# Reading a nanobody interface on a Marinobacter DUF3846 protein

The surface this nanobody covers is made of a short helix, parts of strands and several loops, including the tail of the target chain. It mixes hydrophobic and charged side chains and belongs to a DUF3846 domain-containing protein from Marinobacter.

Target sequence: MTNPERTAILIDPAKRTVTEVPYDGTSARFKELTGSERMEATPVINAGPGGRLDEEGFYIEGENLFEGYQYDDSILYDGDALFEHFSFFRFPLYPELVAGPVLIAGVDQDGKSCAPGITAADLQKHITWLGMSPA

Starting nanobody: QVQLQESGGGLVQSGGSLRLSCAASRNISGFDGFGWYRQAPGNQRELVASILSGGSTRYVDSVKGRFTISRDIAENTVYLQMNSLNPEDTAVYYCKGILLENLVVDMYWGKGTQVTVSS

In silico complex, binder last:
């Protein structure tokens, strides 16, 4: 990424950090930042602090914690992470348990990756870091 | 404390089918996900298939189209339907459950069930 506005938010549950990082929109950079072998994308949703799914797999919309946010960003993640990682969190942009590091990124008018519509600082206020029982 | 118990393994000829069951001592609707793993002698345990609380499923490429993970909340059981089996599928198969309680993620393993596929 050569444009300063091409950033993403890295959520790293092993380090318990939320940071803005340069991101060029490629799967190679995602894998470098997260240590993941796979990259998938899903849109953010308003899941709120206690977000859940109904019996048919649709999210139950939560309290909006981000004034003015348009919920038009994506979560970049490893689809096998829940079963391969040992660090976990929940946050109001996704209704299920999240494992391992992810990126939050926006999409501009040209379909390219860009900074998300929220800041790392605002997002960090609403992340619940989770522990793991000894094996 | 949760216990998971696999059953349904056995000896089957190549091309055959088996259905594995993972019975839980506790309501499976509360779990964040279940996975089936397998381990052949001398190899690492590998994830084969998974199902999340919302019903989304995933499979490793080597079993895609042949294996199906499912769950039945009324029977409190997770299944792995295994079709078109070949000798490379021979392994001990394990069920894993993942449960978030009180800000702690617990992982539960069954004791495993042997699947042997003969030529």
């Amino acid at each position: 990424m050569t444009n300063p506005e091409r950033t993403a938010i890295l959520i790293d549950p092993a380090k318990r950090t939320v940071t803005e990082v340069p991101y060029d929109g490629t799967s190679a950079r995602f894998k470098e930042l997260t240590g993941s072998e796979r990259m998938e994308a899903t849109p953010v949703i308003n899941a709120g602090p206690g977000g859940r799914l109904d019996e048919e797999g649709f999210y139950i919309e939560g309290e909006n914690l981000f004034e003015g946010y348009q919920y038009d960003d994506s979560i970049l993640y490893d689809g096998d992470a829940l079963f391969e990682h040992f660090s976990f969190f929940r946050f109001p942009l996704y209704p299920e348990l999240v494992a391992g590091p992810v990126l939050i990124a926006g999409v501009d008018q040209d379909g390219k990756s860009c900074a998300p519509g929220i800041t790392a600082a605002d997002l960090q206020k609403h992340i619940t870091w989770l522990g793991m029982s000894p094996a | 404390q949760v216990q998971l118990q696999e059953s349904g393994g056995g000896l089957v000829q190549s091309g055959g089918s088996l259905r594995l069951s993972c019975a839980a001592s506790r309501n499976i609707s509360g779990f964040d996900g279940f996975g089936w793993y397998r381990q052949a002698p001398g190899n690492q345990r590998e994830l084969v298939a998974s199902i999340l609380s919302g019903g989304s499923t995933r499979y490793v490429d080597s079993v895609k189209g042949r294996f199906t993970i499912s769950r039945d909340i009324a029977e409190n059981t997770v299944y792995l339907q295994m079709n078109s089996l070949n000798p490379e599928d021979t392994a001990v198969y394990y069920c894993k459950g993942i449960l978030l309680e009180n800000l702690v993620v617990d992982m539960y393993w069954g004791k495993g069930t042997q699947v042997t596929v003969s030529s």

Every structure here, like every gain, loss or neutral effect, is a computational estimate rather than a measurement. Numbering runs sequentially along each chain and follows no antibody scheme. Each variant makes one replacement in the binder and is compared with the baseline, the best design up to that point.

## D106S

What happens when Asp106 in CDR3 becomes serine?

Prediction: The variant is expected to be a stronger binder. Aspartate hydrogen-bonds to target Ser133, which serine only grazes. Elsewhere, binder Lys96 gains a hydrogen bond to the backbone of target Phe83, while binder Met107 loses contact with target Met132. Shedding the carboxylate may help neighbouring residues settle. D106S enters the baseline.

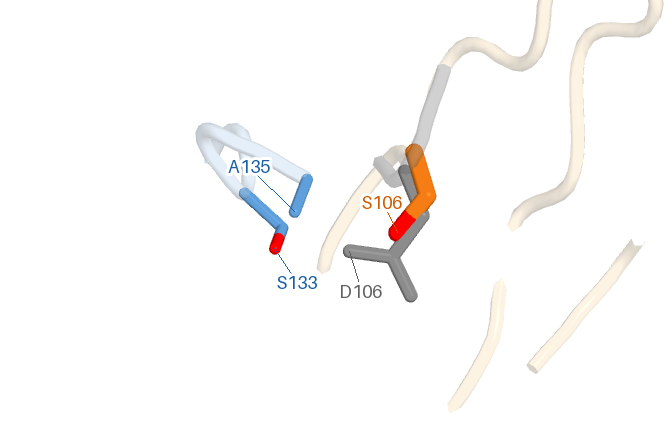
D106S near target Ser133 and Ala135, with the old side chain gray, the new one orange and target residues blue. Only one of the repeated predictions is pictured each time, with dashes for its possible hydrogen bonds; some don't hold up in repeat predictions, and the text doesn't count them.

## L103D

How does a negative charge fare in place of CDR3 Leu103?

Prediction: Binding is predicted to stay about the same. Either residue lies against target Leu130 and makes a backbone hydrogen bond with target Gly131, so the main chain may matter most here. Hydrogen bonds from binder Gly54 and Lys96 disappear without evident cost. The baseline keeps leucine.

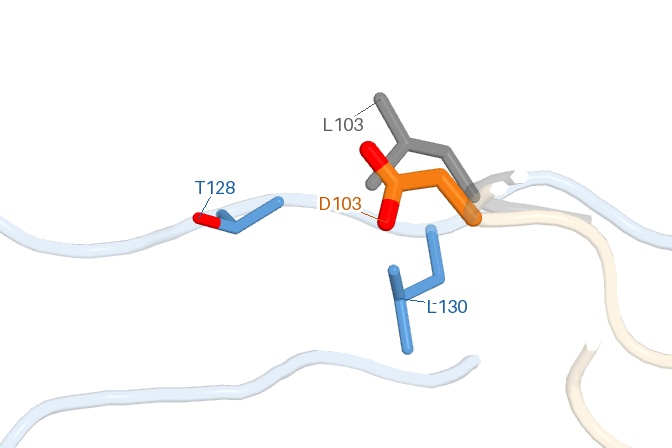
L103D with target Thr128 and Leu130.

## I98T

What follows if Ile98 in CDR3 gives way to threonine?

Prediction: This replacement is predicted to destabilize the complex. Isoleucine rests against target Leu82 and Phe83, whereas threonine reaches only Leu82. The smaller, more polar side chain probably covers this hydrophobic patch less well. Isoleucine stays.

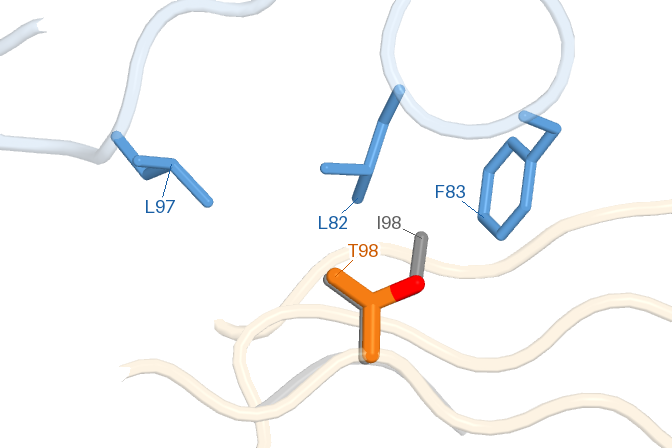
I98T with target Leu82, Phe83 and Leu97.

## S29D

And if Ser29 in CDR1 becomes aspartate?

Prediction: The model finds essentially no difference. Neither residue makes a lasting contact with the target, so the new charge presumably has little to attract or repel. The baseline is unchanged.

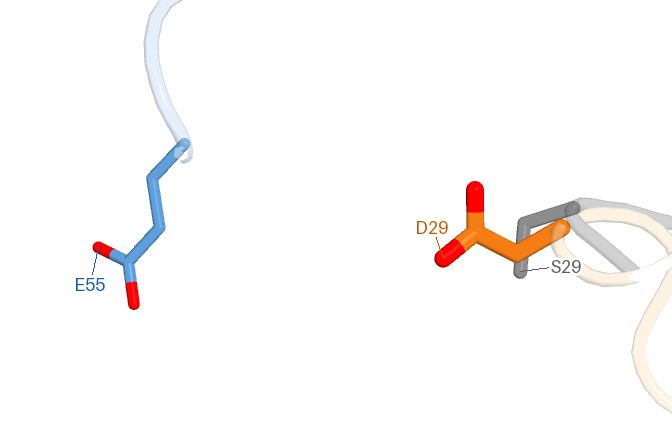
S29D with target Glu55.

## V105A

What does alanine do in place of Val105 in CDR3?

Prediction: The variant is far less likely to bind, by the model. Valine nestles among target Phe88, Leu97 and Leu130, and its backbone hydrogen-bonds to those of target Gly131 and Ser133. With alanine, the model cannot place the binder reliably. Valine plausibly anchors this stretch of the loop, and it is retained.

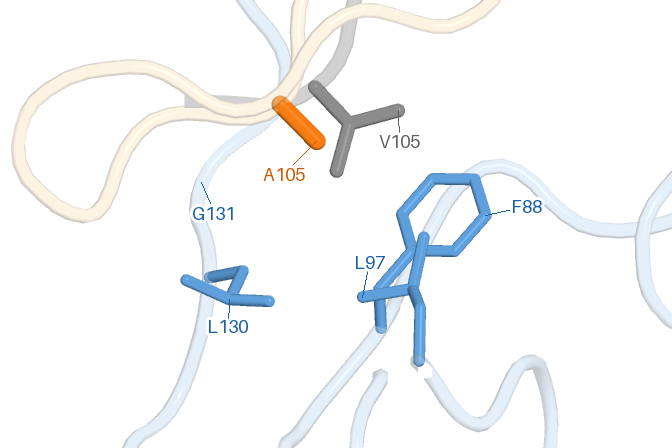
V105A with target Phe88, Leu97, Leu130 and Gly131.

## Y108H

Suppose Tyr108 in CDR3 becomes histidine: what changes?

Prediction: The computed effect is neutral. Tyrosine has no persistent partner on the target, and histidine merely brushes target Ala135. The position appears peripheral, and the replacement is not carried forward.

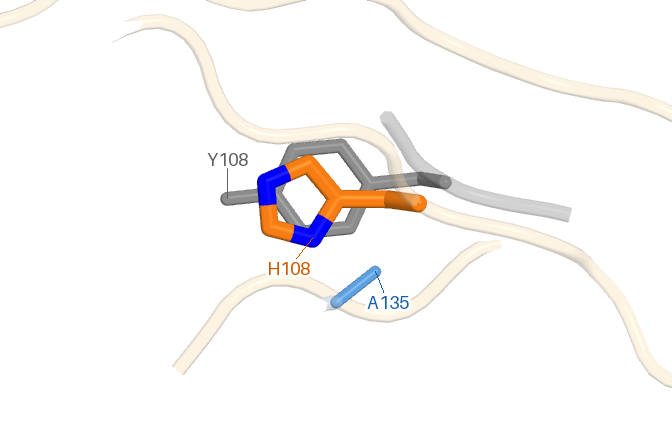
Y108H with target Ala135.

## G54R

How does the complex respond to arginine at Gly54 in CDR2?

Prediction: This variant is predicted to bind more tightly. Glycine offers only a backbone hydrogen bond to target Glu96. Arginine lies along that glutamate and forms a salt bridge with it, so added surface and complementary charge are both likely contributors. G54R joins D106S in the baseline.

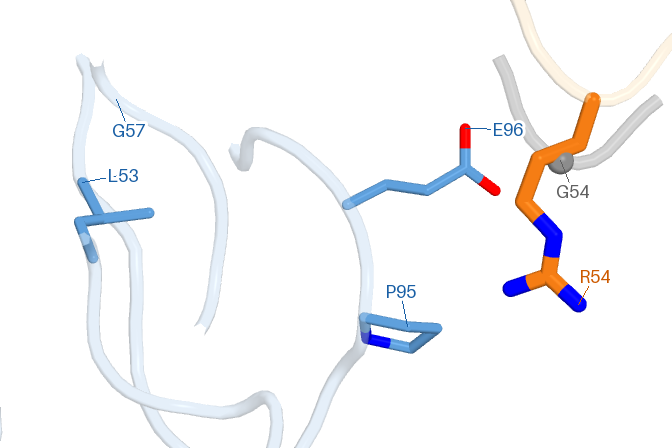
G54R with target Leu53, Gly57, Pro95 and Glu96.

## V104I

What comes of exchanging CDR3 Val104 for isoleucine?

Prediction: Expected binding holds about level. Valine contacts target Met132 and Ser133, and isoleucine extends this to Gly131. There seems to be room along the target's tail, but little reward for filling it. Valine remains.

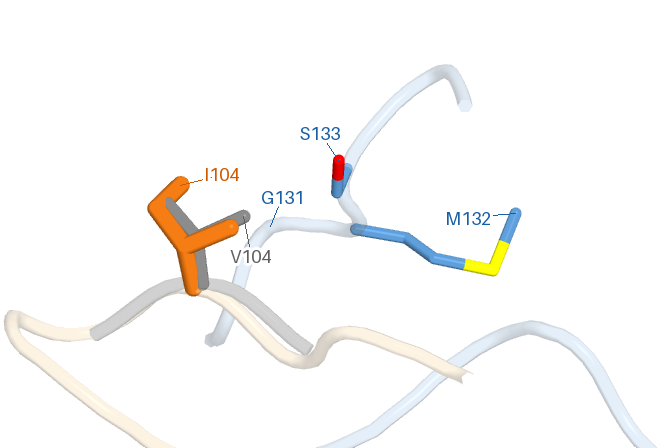
V104I with target Gly131, Met132 and Ser133.

## S106G

What if Ser106 in CDR3 becomes glycine?

Prediction: Neither a gain nor a loss is predicted. Both residues only skim target Ser133, although binder Met107 regains its contact with target Met132. This suggests that the earlier benefit came from removing aspartate, with the serine hydroxyl adding little. The baseline keeps serine.

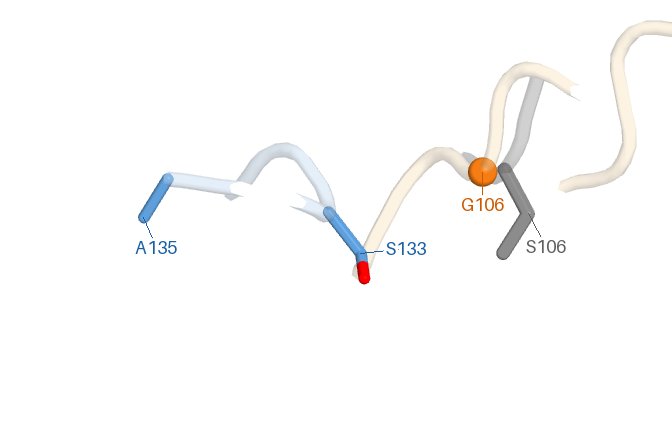
S106G with target Ser133 and Ala135.

## R58N

Where does replacing CDR2 Arg58 with asparagine lead?

Prediction: The result is expected to be a weaker binder. Arginine forms salt bridges with target Glu40 and Asp80, and both leans on target Gly79 and hydrogen-bonds to its backbone. Asparagine manages only a hydrogen bond to Asp80, probably because it lacks the reach and charge this acidic patch suits. Arginine stays.

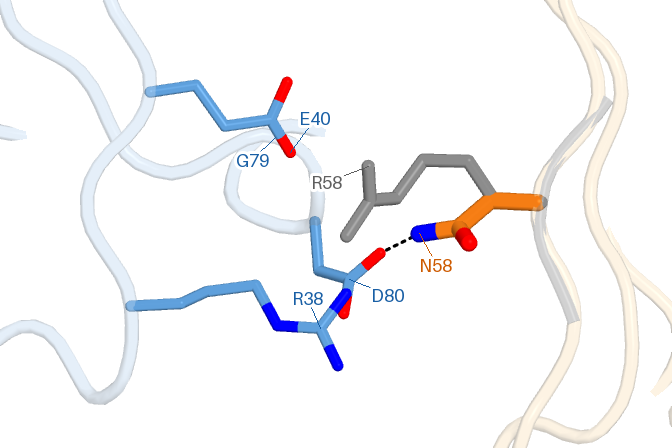
R58N with target Arg38, Glu40, Gly79 and Asp80.

## L52R

What is the effect of arginine in place of Leu52 in CDR2?

Prediction: The replacement brings a large predicted gain. Leucine sits against target Phe83, while arginine lies against target Leu82 and Glu96. Binder Ser53 gains a backbone hydrogen bond to Glu96, and binder Arg54 loses its salt bridge there.

Arginine's long hydrocarbon stem and charged tip may suit this border between hydrophobic and acidic surface. It forms no salt bridge of its own, however, and the contacts only partly explain the size of the effect. L52R is added to the baseline.

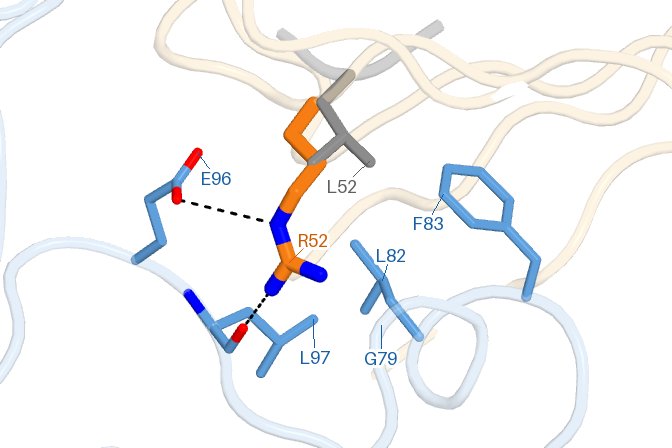
L52R with target Gly79, Leu82, Phe83, Glu96 and Leu97.

## V105I

How does isoleucine compare with Val105 in CDR3?

Prediction: The variant is predicted to bind more weakly. Isoleucine keeps valine's contacts and, along with binder Met107, picks up target Met132. Yet binder Leu103 loses its backbone pairing with target Gly131, and binder Ser53 its backbone hydrogen bond to target Glu96. Taken with alanine, this suggests a site closely matched to valine's size. The baseline stands.

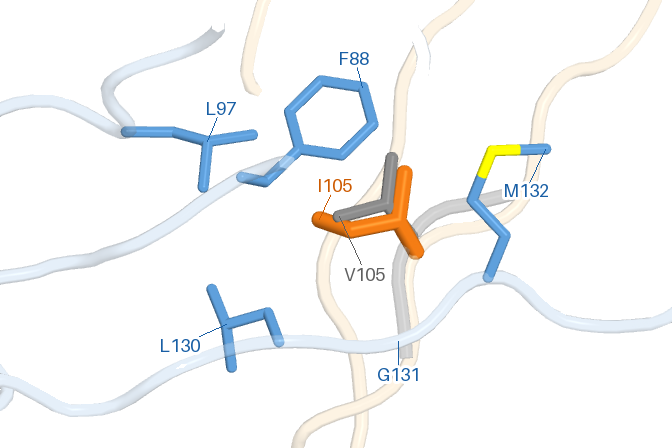
V105I with target Phe88, Leu97, Leu130, Gly131 and Met132.

## I98K

What happens with lysine at Ile98 in CDR3?

Prediction: A large loss is predicted. Isoleucine covers target Leu82 and Phe83, but lysine yields no dependable bound arrangement to inspect. Burying a charge against these residues would probably be costly. Together with threonine, this points to a need for a hydrophobic side chain, and isoleucine is kept.

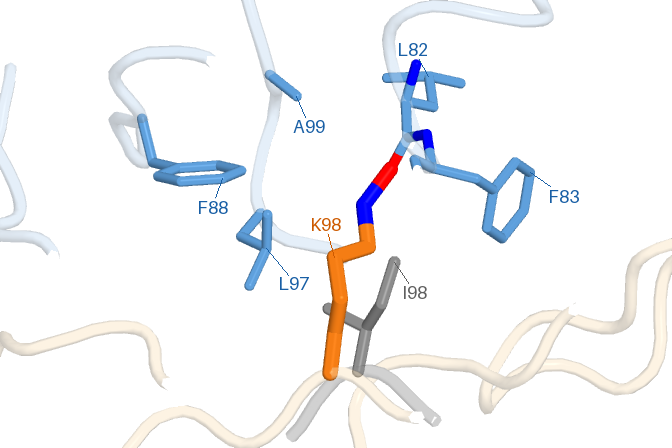
I98K with target Leu82, Phe83, Phe88, Leu97 and Ala99.

## S53D

And when Ser53 in CDR2 becomes aspartate?

Prediction: The modelled stability of the complex is about the same. Serine hydrogen-bonds to target Glu96 through both side chain and backbone, whereas aspartate hardly meets it. Losing those bonds and placing like charges close together might seem costly, so the contacts leave this result unexplained. Serine remains.

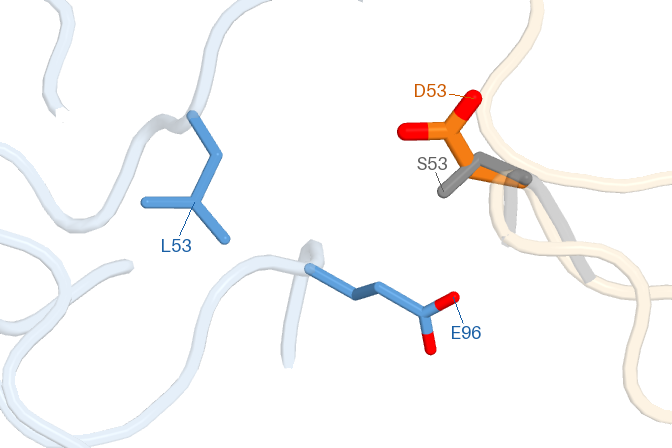
S53D with target Leu53 and Glu96.

## G33I

What does isoleucine bring in place of Gly33 in CDR1?

Prediction: It is predicted to destabilize the complex severely. Glycine makes only glancing contact with target Phe83, while isoleucine presses on both Leu82 and Phe83. In the binder's framework, Tyr37 trades its hydrogen bond to the Phe83 backbone for packing, and Leu47 leaves target Asp80.

Binder Ser53 also loses its backbone hydrogen bond to target Glu96, though binder Met107 reaches target Met132. The added bulk probably shifts how the binder seats on the helix. Glycine is retained.

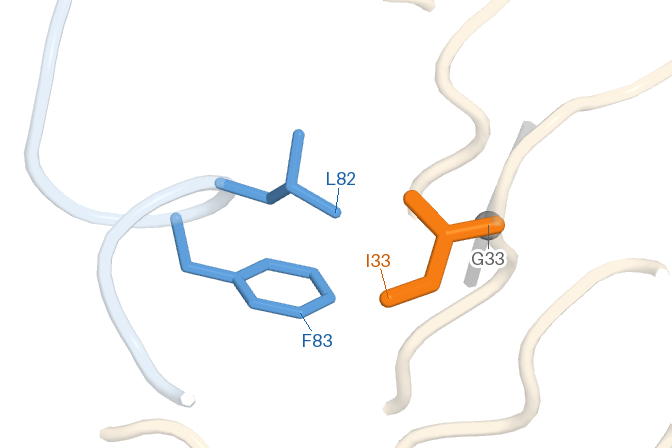
G33I with target Leu82 and Phe83.

## D32L

How does leucine fare in place of Asp32 in CDR1?

Prediction: The variant is expected to be a much weaker binder. Aspartate forms a salt bridge with target Arg90 and rests on target Leu97. Leucine keeps Leu97 and adds Leu82, but cannot pair with the arginine.

Binder Ser53 also loses its hydrogen bonds to target Glu96, and binder Arg54 leaves target Pro95 while recovering its salt bridge to Glu96. The new hydrophobic contact apparently cannot repay the lost polar interactions. Aspartate stays.

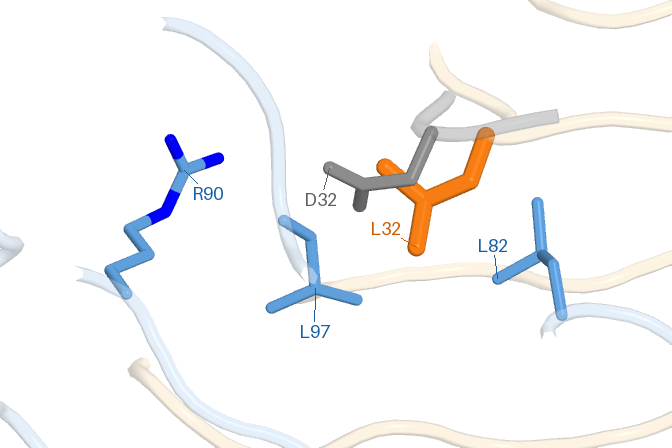
D32L with target Leu82, Arg90 and Leu97.

## The resulting design

The best design overall carries L52R, G54R and D106S. It is predicted to bind far more tightly than the starting nanobody, with a confidently modelled interface.

Final nanobody: QVQLQESGGGLVQSGGSLRLSCAASRNISGFDGFGWYRQAPGNQRELVASIRSRGSTRYVDSVKGRFTISRDIAENTVYLQMNSLNPEDTAVYYCKGILLENLVVSMYWGKGTQVTVSS

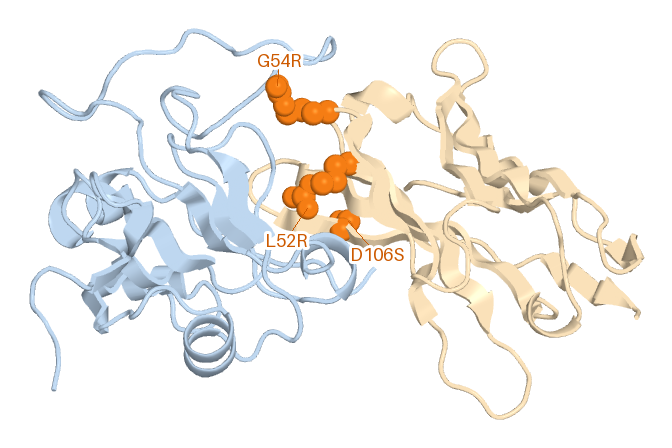
The whole final complex, with the target pale blue, the binder pale orange and the side chains that differ from the start shown as orange spheres.

## What this target wants from a binder

The predictions favor a closely fitted hydrophobic centre. Binder position 98 suits isoleucine against target Leu82 and Phe83, while position 105 suits valine among target Phe88, Leu97 and Leu130. Glycine at binder position 33 leaves room for the helix, and the CDR3 backbone pairs with target Gly131 and Ser133.

Around that centre, they favor complementary charge: binder Asp32 facing target Arg90, binder Arg58 reaching target Glu40 and Asp80, and binder arginines at 52 and 54 beside target Glu96. Binder position 106 does best small and uncharged, while 29, 53, 103, 104 and 108 tolerate the replacements tried.

By the model, the things to avoid are polar or charged residues at binder position 98, a smaller or larger side chain at 105, bulk at 33, and loss of charge at 32 or 58. Extra contact alone is a poor guide, since G33I, D32L and V105I each touch more target residues at the replaced position and each is a predicted loss.